Side-chain swaps in an antibody Fv designed against the XerC core-binding domain

The target was the core-binding domain of Shewanella sp. XerC, a tyrosine recombinase. Its site consisted of two helical stretches and the short loop joining them. Every structure here was computed, and every statement about binding is a prediction drawn from a modelled interface, not a measurement.

Target sequence: PQCQSYLQQFETYMQSERQLSAHTVRNYMYELQRGSELLPEGVDLLNVGREHWQQVLAKLHRKGLSPRSLSLWLSAIKQWGEFLL

Starting Fv: VH: QVQLVQSGAEVKKPGSSVKVSCKASGYTFDNDLISWVRQAPGQGLEWIGGIIPLFDVANYNAKFQGRVTITVDKSTTTAYMELSSLRSEDTAVYFCARLRLDYDPHGFDVWGQGTTVTVSS VL: DIQMTQSPSSLSASVGDRVTITCKASQSISGELAWYQQKPGKAPKFLIYADNKRASGVPDRFSGSGSGTDFTLTISSLQPEDFATYFCQQVYSARFTFGQGTKLEIK

A model of the two together, with the target as the first chain:
């Protein structure tokens, strides 16, 4: 619930403050949310750390996620981290 | 100026292990995917596995799972591939290659020169 | 894993000929196919990406076409330096697979 509010703020941040295209924003939102579904129990986007992202990436990579999706996902989590600062 | 430079040729006995290095020069490891691909004499290209150095996350071709370990040393910008329990059919040229993940990725744009590994009695 | 099947395995052609090499994927990979050129004793060279786009420095006689599961590399007028082995590769999955290769020889 609190994470959902921050996701809306993140979307606005990317659109307004970072002036990313609608297409880029949509892709980053999709990939961030897809990856968040693989977070360990007790971890959400507000308390996620580097070790949790490594676990998610390992799962995505083992599933054979495309290089394009991996690139977008890495960019999305970088933007997310910058947004929370 | 971007190069992947690999370690030299190896002659190994069956049952032993080999560790091949791949040093990146002209850049540091960023959002890259570093893969290992081998080619047996007169044969095609076979993907062994790859690693995302930023997070130290590796994935492997199922054929090699359990016999291969891919690692990186970010301080020396060097990737490694170690293949154990060698057999004669592992005789091949082993290449490292990179795929960039920091913009629209398209394929392996930089390749190492190859490392010949010969497994014989 | 996604299987890549190339045909023919080899072909002979003369300088100036137009040649066509095909690559079939076991599932749709549109937008995610690459081609490589390999000369004996050398590493593969990045040739075509995203099905039909030439990598930097690749002459315009090389073209890629196709979509879905069926892809084609065409060399419109063979030059002496084009005699090599050509590989297709899917980059749709990070569990990469290559076609078995097509050896292009002088007739």
């Amino acid at each position: 619930p609190q994470c959902q509010s921050y996701l809306q703020q993140f979307e606005t941040y990317m659109q307004s403050e970072r002036q990313l295209s609608a297409h880029t924003v949509r892709n980053y939102m999709y990939e961030l949310q897809r990856g968040s579904e693989l977070l360990p129990e007790g971890v959400d986007l507000l308390n996620v750390g580097r070790e949790h992202w490594q676990q998610v990436l390992a799962k995505l990579h083992r599933k054979g996620l495309s290089p394009r999706s991996l690139s977008l996902w890495l960019s999305a989590i970088k933007q997310w981290g910058e947004f929370l600062l | 100026q971007v190069q992947l430079v690999q370690s030299g040729a190896e002659v190994k006995k069956p049952g032993s292990s080999v560790k091949v290095s791949c040093k990146a020069s002209g850049y540091t490891f960023d959002n890259d995917l570093i893969s290992w691909v081998r080619q047996a004499p007169g044969q095609g290209l076979e993907w062994i596995g790859g690693i995302i150095p930023l997070f130290d996350v590796a994935n492997y071709n199922a054929k090699f799972q359990g016999r291969v370990t891919i690692t990186v040393d970010k301080s020396t910008t060097t990737a490694y591939m170690e293949l154990s329990s060698l057999r004669s059919e592992d005789t091949a040229v082993y290449f490292c290659a990179r795929l960039r993940l920091d913009y629209d990725p398209h394929g392996f744009d930089v390749w190492g020169q190859g490392t010949t590994v010969t497994v014989s009695s | 894993d996604i299987q890549m099947t190339q045909s023919p395995s080899s072909l002979s052609a003369s300088v100036g000929d137009r040649v066509t090499i095909t690559c079939k994927a076991s599932q749709s990979i549109s937008g995610e196919l690459a081609w490589y050129q390999q000369k004996p004793g050398k590493a593969p060279k990045f040739l075509i990406y995203a099905d039909n786009k030439r990598a930097s420095g690749v002459p315009d006689r090389f073209s890629g076409s196709g979509s879905g599961t069926d892809f084609t590399l065409t060399i419109s007028s063979l030059q002496p330096e084009d005699f090599a082995t050509y590989f297709c590769q899917q980059v749709y999955s990070a569990r990469f697979t290559f076609g078995q290769g097509t050896k292009l020889e002088i007739k």

Residues are numbered sequentially along each chain, without an antibody scheme. Binder residues are marked heavy or light, and unmarked numbered residues belong to the target.

At the start, CDR-H2 lay against the helix bearing Arg50, Leu57 and His61, CDR-H3 covered Pro67 and Ser71, and CDR-L3 met the loop at Gly64. Each trial was made on the running best and compared with it.

1. Heavy L54E, in CDR-H2, was predicted to be slightly helpful and was carried forward. Glutamate kept the backbone hydrogen bond that leucine had made to Arg50, while heavy Phe55 lost contact with Trp53. An acid may suit a surface bearing Arg50 and Lys78, although no salt bridge appeared in this model.

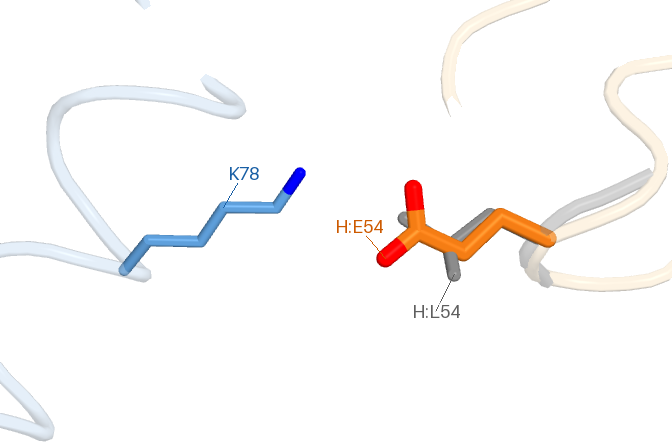
Heavy L54E is shown with the old side chain in gray, the new one in orange and target Lys78 in blue. These views use one predicted model apiece and draw its polar contacts as dashes; the discussion ignores those that don't recur across predictions.

2. Heavy P105S, in CDR-H3, was predicted to be harmless but no improvement, so proline stayed. Serine gave up the ring's packing against Pro67 and Ser71. Heavy His106 picked up contacts with both, which may have compensated.

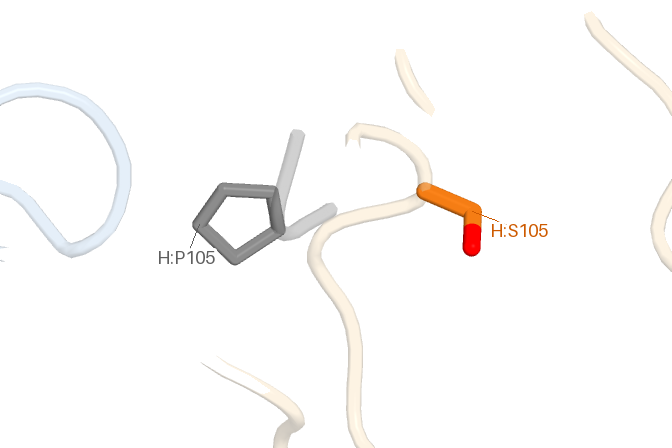
Heavy P105S is shown with the old binder laid onto the new pose.

3. Light A94S, in CDR-L3, was expected to enhance affinity and entered the running best. The backbone hydrogen bonds with Gly64 and Leu65 remained, and serine added bonds to His61 and the Leu65 backbone. Heavy Ile52 also reached Leu70. The hydroxyl probably engaged polar groups around the loop that alanine's methyl could not.

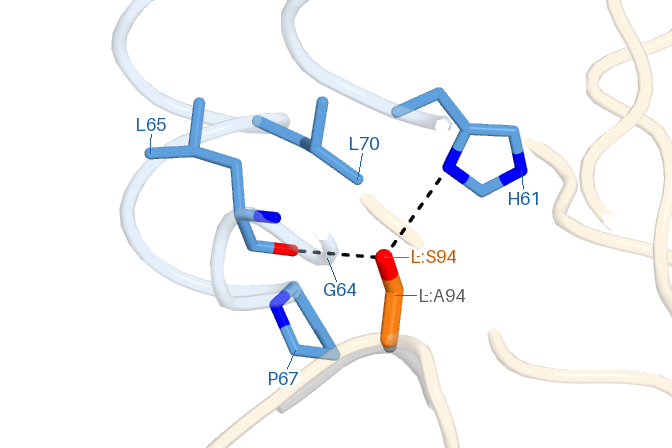
Light A94S appears with target His61, Gly64, Leu65, Pro67 and Leu70.

4. Light S94Y was expected to leave affinity about the same, and serine was retained. Tyrosine exchanged the hydrogen bonds at this position for packing against His61, Pro67 and Leu70. Aromatic surface apparently made up for the polar network without surpassing it.

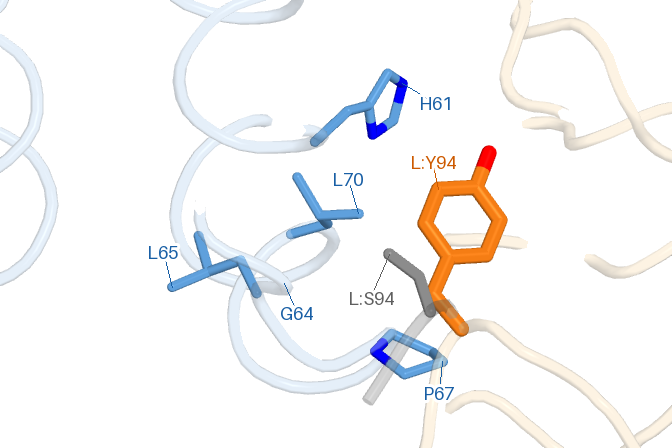
Light S94Y appears with target His61, Gly64, Leu65, Pro67 and Leu70.

5. The CDR-H2 swap heavy I52H was predicted to be neutral and was set aside. Isoleucine had rested against Leu57, His61 and Leu70, whereas histidine met Leu57 and Leu74. Heavy Asn59 lost its hydrogen bonds to His61, a loss perhaps offset by a salt bridge from heavy Glu54 to Arg50.

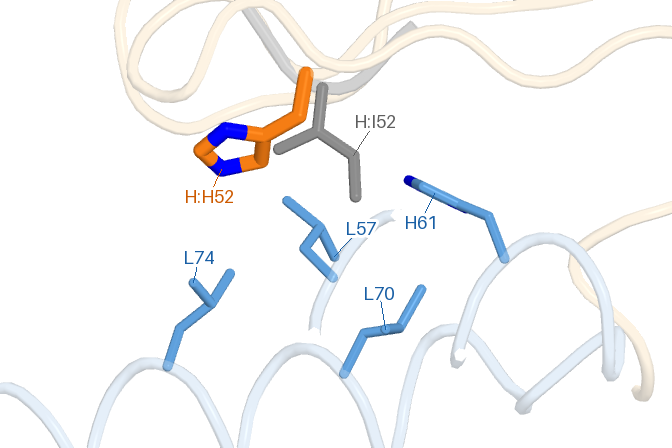
Heavy I52H is drawn among target Leu57, His61, Leu70 and Leu74.

6. Light V91W, in CDR-L3, was expected to hurt and was dropped. Like valine, tryptophan only grazed Pro67. Some contacts formed elsewhere, but heavy Asp104 lost its salt bridge to Arg68 and heavy Ile52 left Leu70. The large ring may have displaced neighbouring loops without adding useful packing of its own.

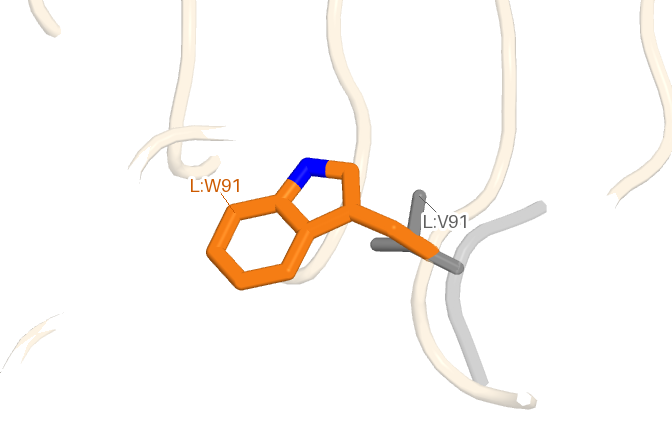
Light V91W is seen in close-up.

7. Together, heavy G50Y in CDR-H2 and heavy L101N and H106Q in CDR-H3 were predicted to be harmless without helping, and none was kept. Where glycine had scarcely reached His61, tyrosine hydrogen-bonded to it and packed against it and Leu70. Asparagine lost leucine's Pro67 contact but still bonded to Ser71, and packed against Ser71 and Leu74. Glutamine gave up histidine's contacts with Pro67 and Arg68. Gains and losses may have cancelled.

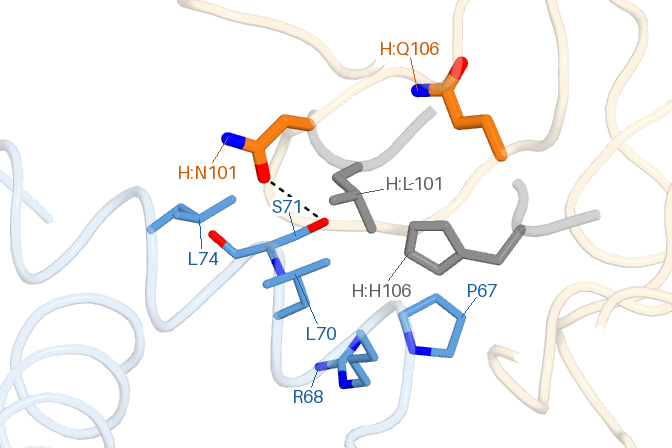
Heavy L101N and H106Q appear with target Pro67, Arg68, Leu70, Ser71 and Leu74.

8. Heavy V57N, in CDR-H2, was expected to reduce affinity, so valine remained. Valine had covered Leu57, Ala58 and His61; asparagine packed only against Ala58 and hydrogen-bonded to His61. Heavy Phe55 also lost contact with Arg50. The new polar bonds seemed a poor exchange for nonpolar cover of this helix face.

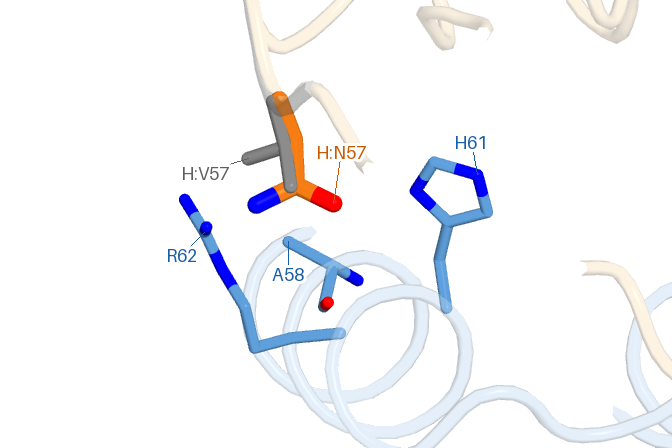
Heavy V57N is shown by target Ala58, His61 and Arg62, with the old binder laid onto the new pose.

9. The combination of heavy N31D in CDR-H1, heavy Y103D in CDR-H3 and light V91T was expected to help slightly and became the running best. Heavy Asp31 only brushed Lys78, to which asparagine had hydrogen-bonded. Heavy Asp103 grazed Ser71, where tyrosine had made no lasting contact, and light Thr91 grazed Ser66 as well as Pro67. Heavy Pro105 replaced heavy His106 against Pro67 and Arg68. Extra negative charge may have suited this basic site, but no single swap could be credited.

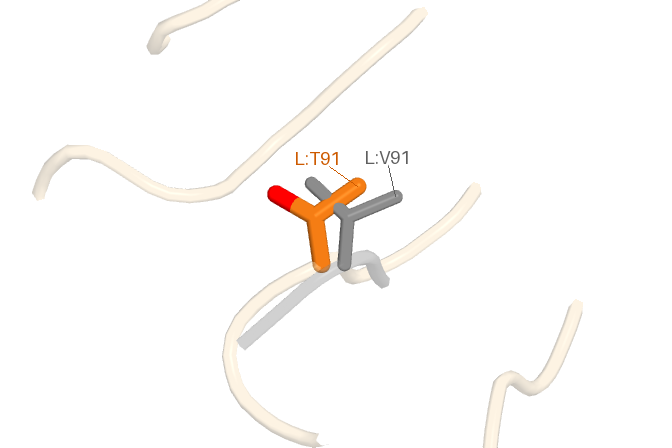
Light V91T is seen in close-up.

10. Light L33V, in CDR-L1, was expected neither to help nor to hurt and was not adopted. Neither side chain held onto the target. One salt bridge formed, from heavy Glu54 to Arg50, as another broke, from light Glu32 to Arg68.

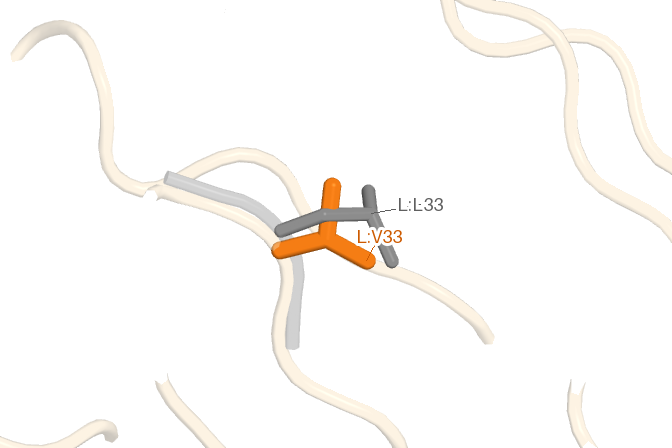
The close-up shows light L33V.

11. Heavy D103L with light S94N and F96A was predicted to be harmful, and all were discarded. Leucine, like aspartate, only skimmed Ser71. Asparagine kept hydrogen bonds to His61 and the loop and added packing, but alanine lost the phenyl ring's contact with Pro67, which heavy Pro105 also left. Poorer cover of Pro67 was a plausible cause, though the swaps were not separated.

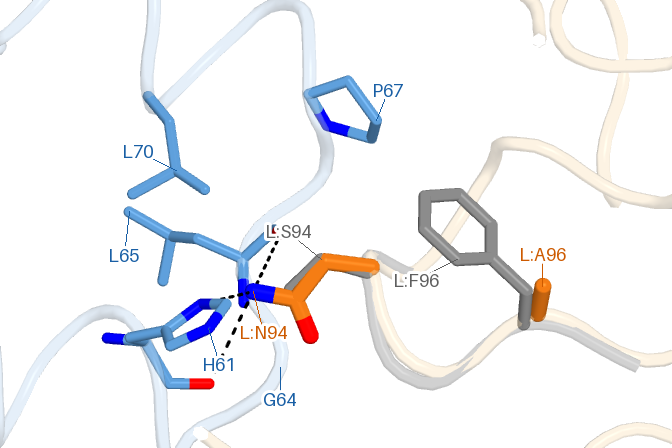
Light S94N and F96A appear with target His61, Gly64, Leu65, Pro67 and Leu70.

12. Heavy P105V was predicted to be harmless, with no gain to carry forward. Valine lost proline's packing against Pro67 and Arg68, and heavy His106 took over both. As with serine here, the neighbouring residue seemed able to stand in.

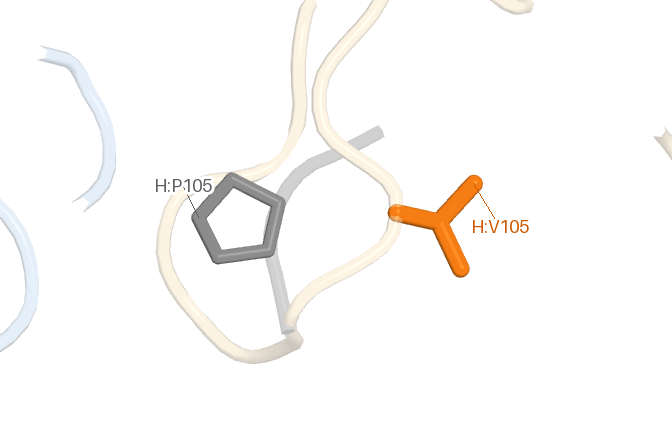
Heavy P105V is shown with the old binder superimposed on the new pose.

13. Light T91Y was expected to reduce affinity and was rejected. Tyrosine, like threonine, had only marginal contact with Ser66 and Pro67, while heavy Leu101 lost packing against Ser71 and light Glu32 lost its bridge to Arg68. Together with the tryptophan result, this suggested too little room for an aromatic ring.

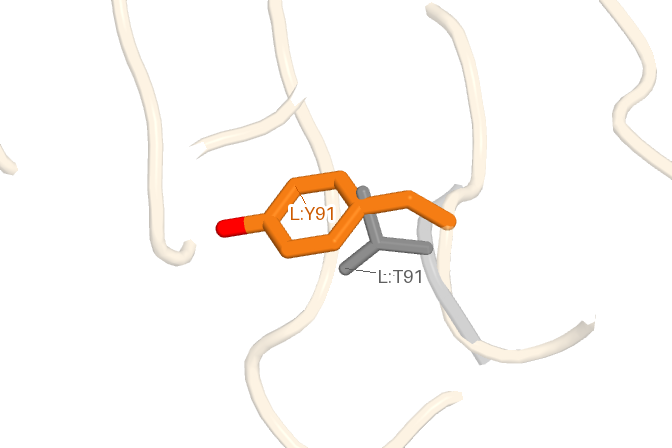
The close-up shows light T91Y.

14. Heavy I52R was predicted to be very harmful, and isoleucine stayed. The variant could not be placed reliably on the target, so its contacts could not be interpreted. A long, charged side chain probably fitted badly where isoleucine had nestled among Leu57, His61 and Leu70.

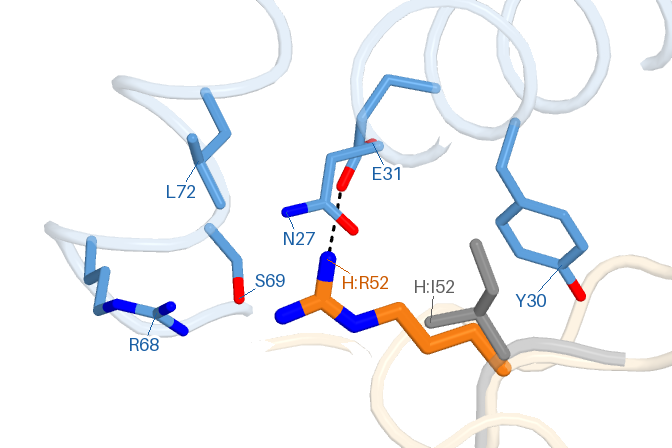
Heavy I52R is drawn with target Asn27, Tyr30, Glu31, Arg68, Ser69 and Leu72, the old binder laid onto the new pose.

15. Heavy H106Y was expected to make little difference and was not kept. Histidine had no persistent contact in the running best, whereas tyrosine packed against Pro67, Arg68 and Ser71 and hydrogen-bonded to Ser71. Heavy Pro105 and heavy Leu101 lost packing on the same patch, so the ring may merely have replaced its neighbours.

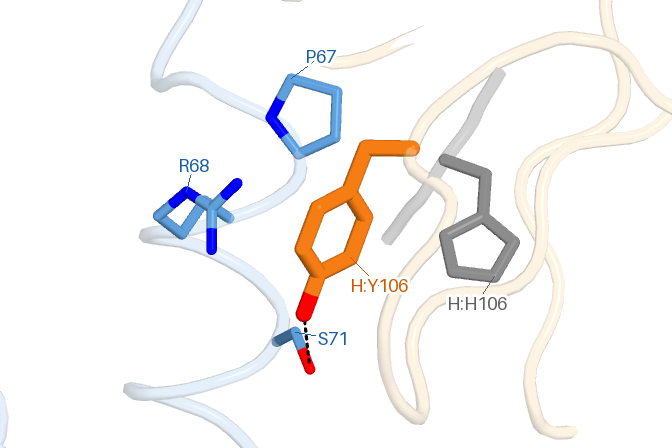
Heavy H106Y appears beside target Pro67, Arg68 and Ser71.

16. In CDR-L3, light R95Y was expected to hurt, and arginine was retained. Tyrosine preserved the Gly64 contact, packed against Arg62 and bonded to its backbone. However, heavy Phe55 lost its Arg50 packing and its bond to Gln54, and heavy Ile52 left Leu70. The local gain may have come at the expense of CDR-H2.

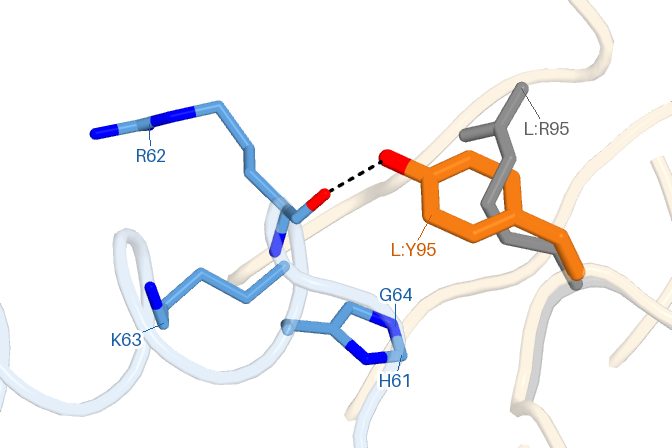
Light R95Y is drawn with target His61, Arg62, Lys63 and Gly64.

17. Heavy L99W, in CDR-H3, was predicted to be slightly harmful and was dropped. Both residues packed against Pro67, so the larger ring found no new partner. Contacts shifted elsewhere, with heavy Val57 trading His61 for Gln54, but they did not clearly explain the small decline.

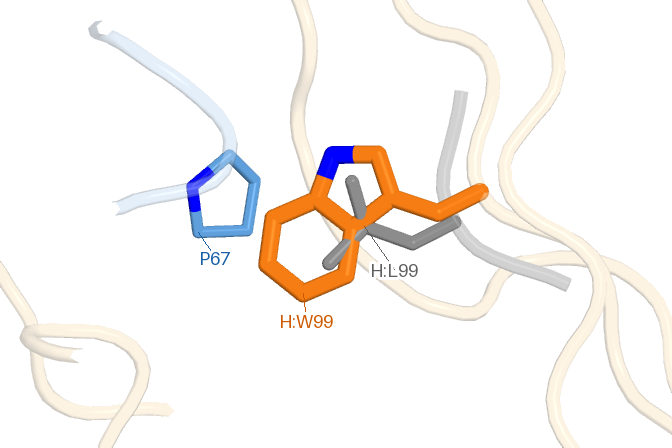
Heavy L99W is shown beside target Pro67.

18. Light E32D, in CDR-L1, was predicted to be harmless, leaving the running best unchanged. The shorter acid lost the salt bridge to Arg68, while heavy Glu54 gained one to Arg50. The lost bridge therefore seemed dispensable or replaceable.

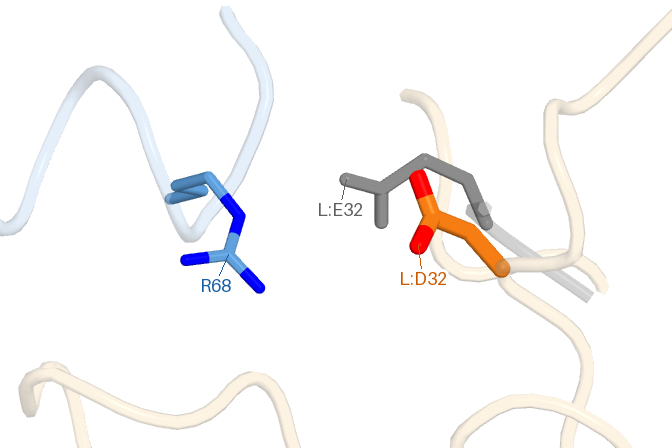
Light E32D is shown with target Arg68.

19. Heavy E54W with light S93L and R95Y was expected to reduce affinity greatly, and none was kept. Tryptophan retained the backbone bond to Arg50 and added packing against Arg50, Trp53 and Ile77. In CDR-L3, leucine lost serine's hydrogen bond to the Gly64 backbone, and tyrosine lost arginine's Gly64 contact. Heavy Ile52 also left Leu57 and His61. A weaker hold on both loop and helix probably outweighed the new packing, though only light R95Y had been tried alone.

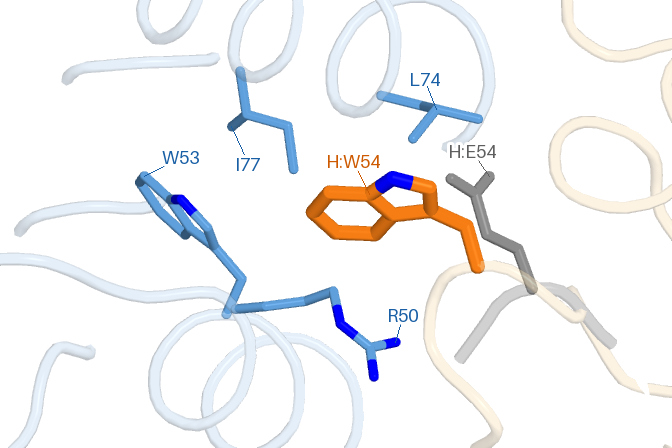
Heavy E54W appears with target Arg50, Trp53, Leu74 and Ile77.

The overall best was the design from trial 9, carrying heavy N31D, L54E and Y103D and light V91T and A94S. It was predicted to bind far better than the starting Fv, with moderate confidence in its modelled interface.

Final Fv: VH: QVQLVQSGAEVKKPGSSVKVSCKASGYTFDDDLISWVRQAPGQGLEWIGGIIPEFDVANYNAKFQGRVTITVDKSTTTAYMELSSLRSEDTAVYFCARLRLDDDPHGFDVWGQGTTVTVSS VL: DIQMTQSPSSLSASVGDRVTITCKASQSISGELAWYQQKPGKAPKFLIYADNKRASGVPDRFSGSGSGTDFTLTISSLQPEDFATYFCQQTYSSRFTFGQGTKLEIK

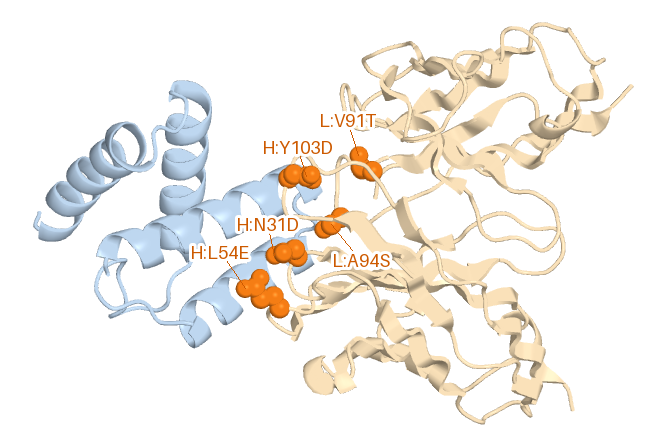
The final complex is shown with the target in pale blue, the binder in pale orange and the changed side chains as orange spheres.

The predictions favored a largely nonpolar CDR-H2 surface, with heavy Ile52, Phe55 and Val57 covering the target patch around Leu57 and His61, and heavy Asn59 hydrogen-bonding alongside. At the target loop they favored the small hydrogen-bonding residues light Ser93 and Ser94, although tyrosine matched the latter, with light Arg95 against Gly64. Heavy Leu99, heavy Leu101 and light Phe96 supplied hydrophobic cover for Pro67, while heavy positions 105 and 106 tolerated change. Acidic residues at the rim appeared to suit the basic site, though no single salt bridge was shown to be essential. The models disfavored arginine at heavy 52, asparagine at heavy 57, aromatic rings at light 91, tyrosine at light 95 and, mildly, tryptophan at heavy 99. Added bulk tended to bring no predicted benefit when it displaced existing contacts.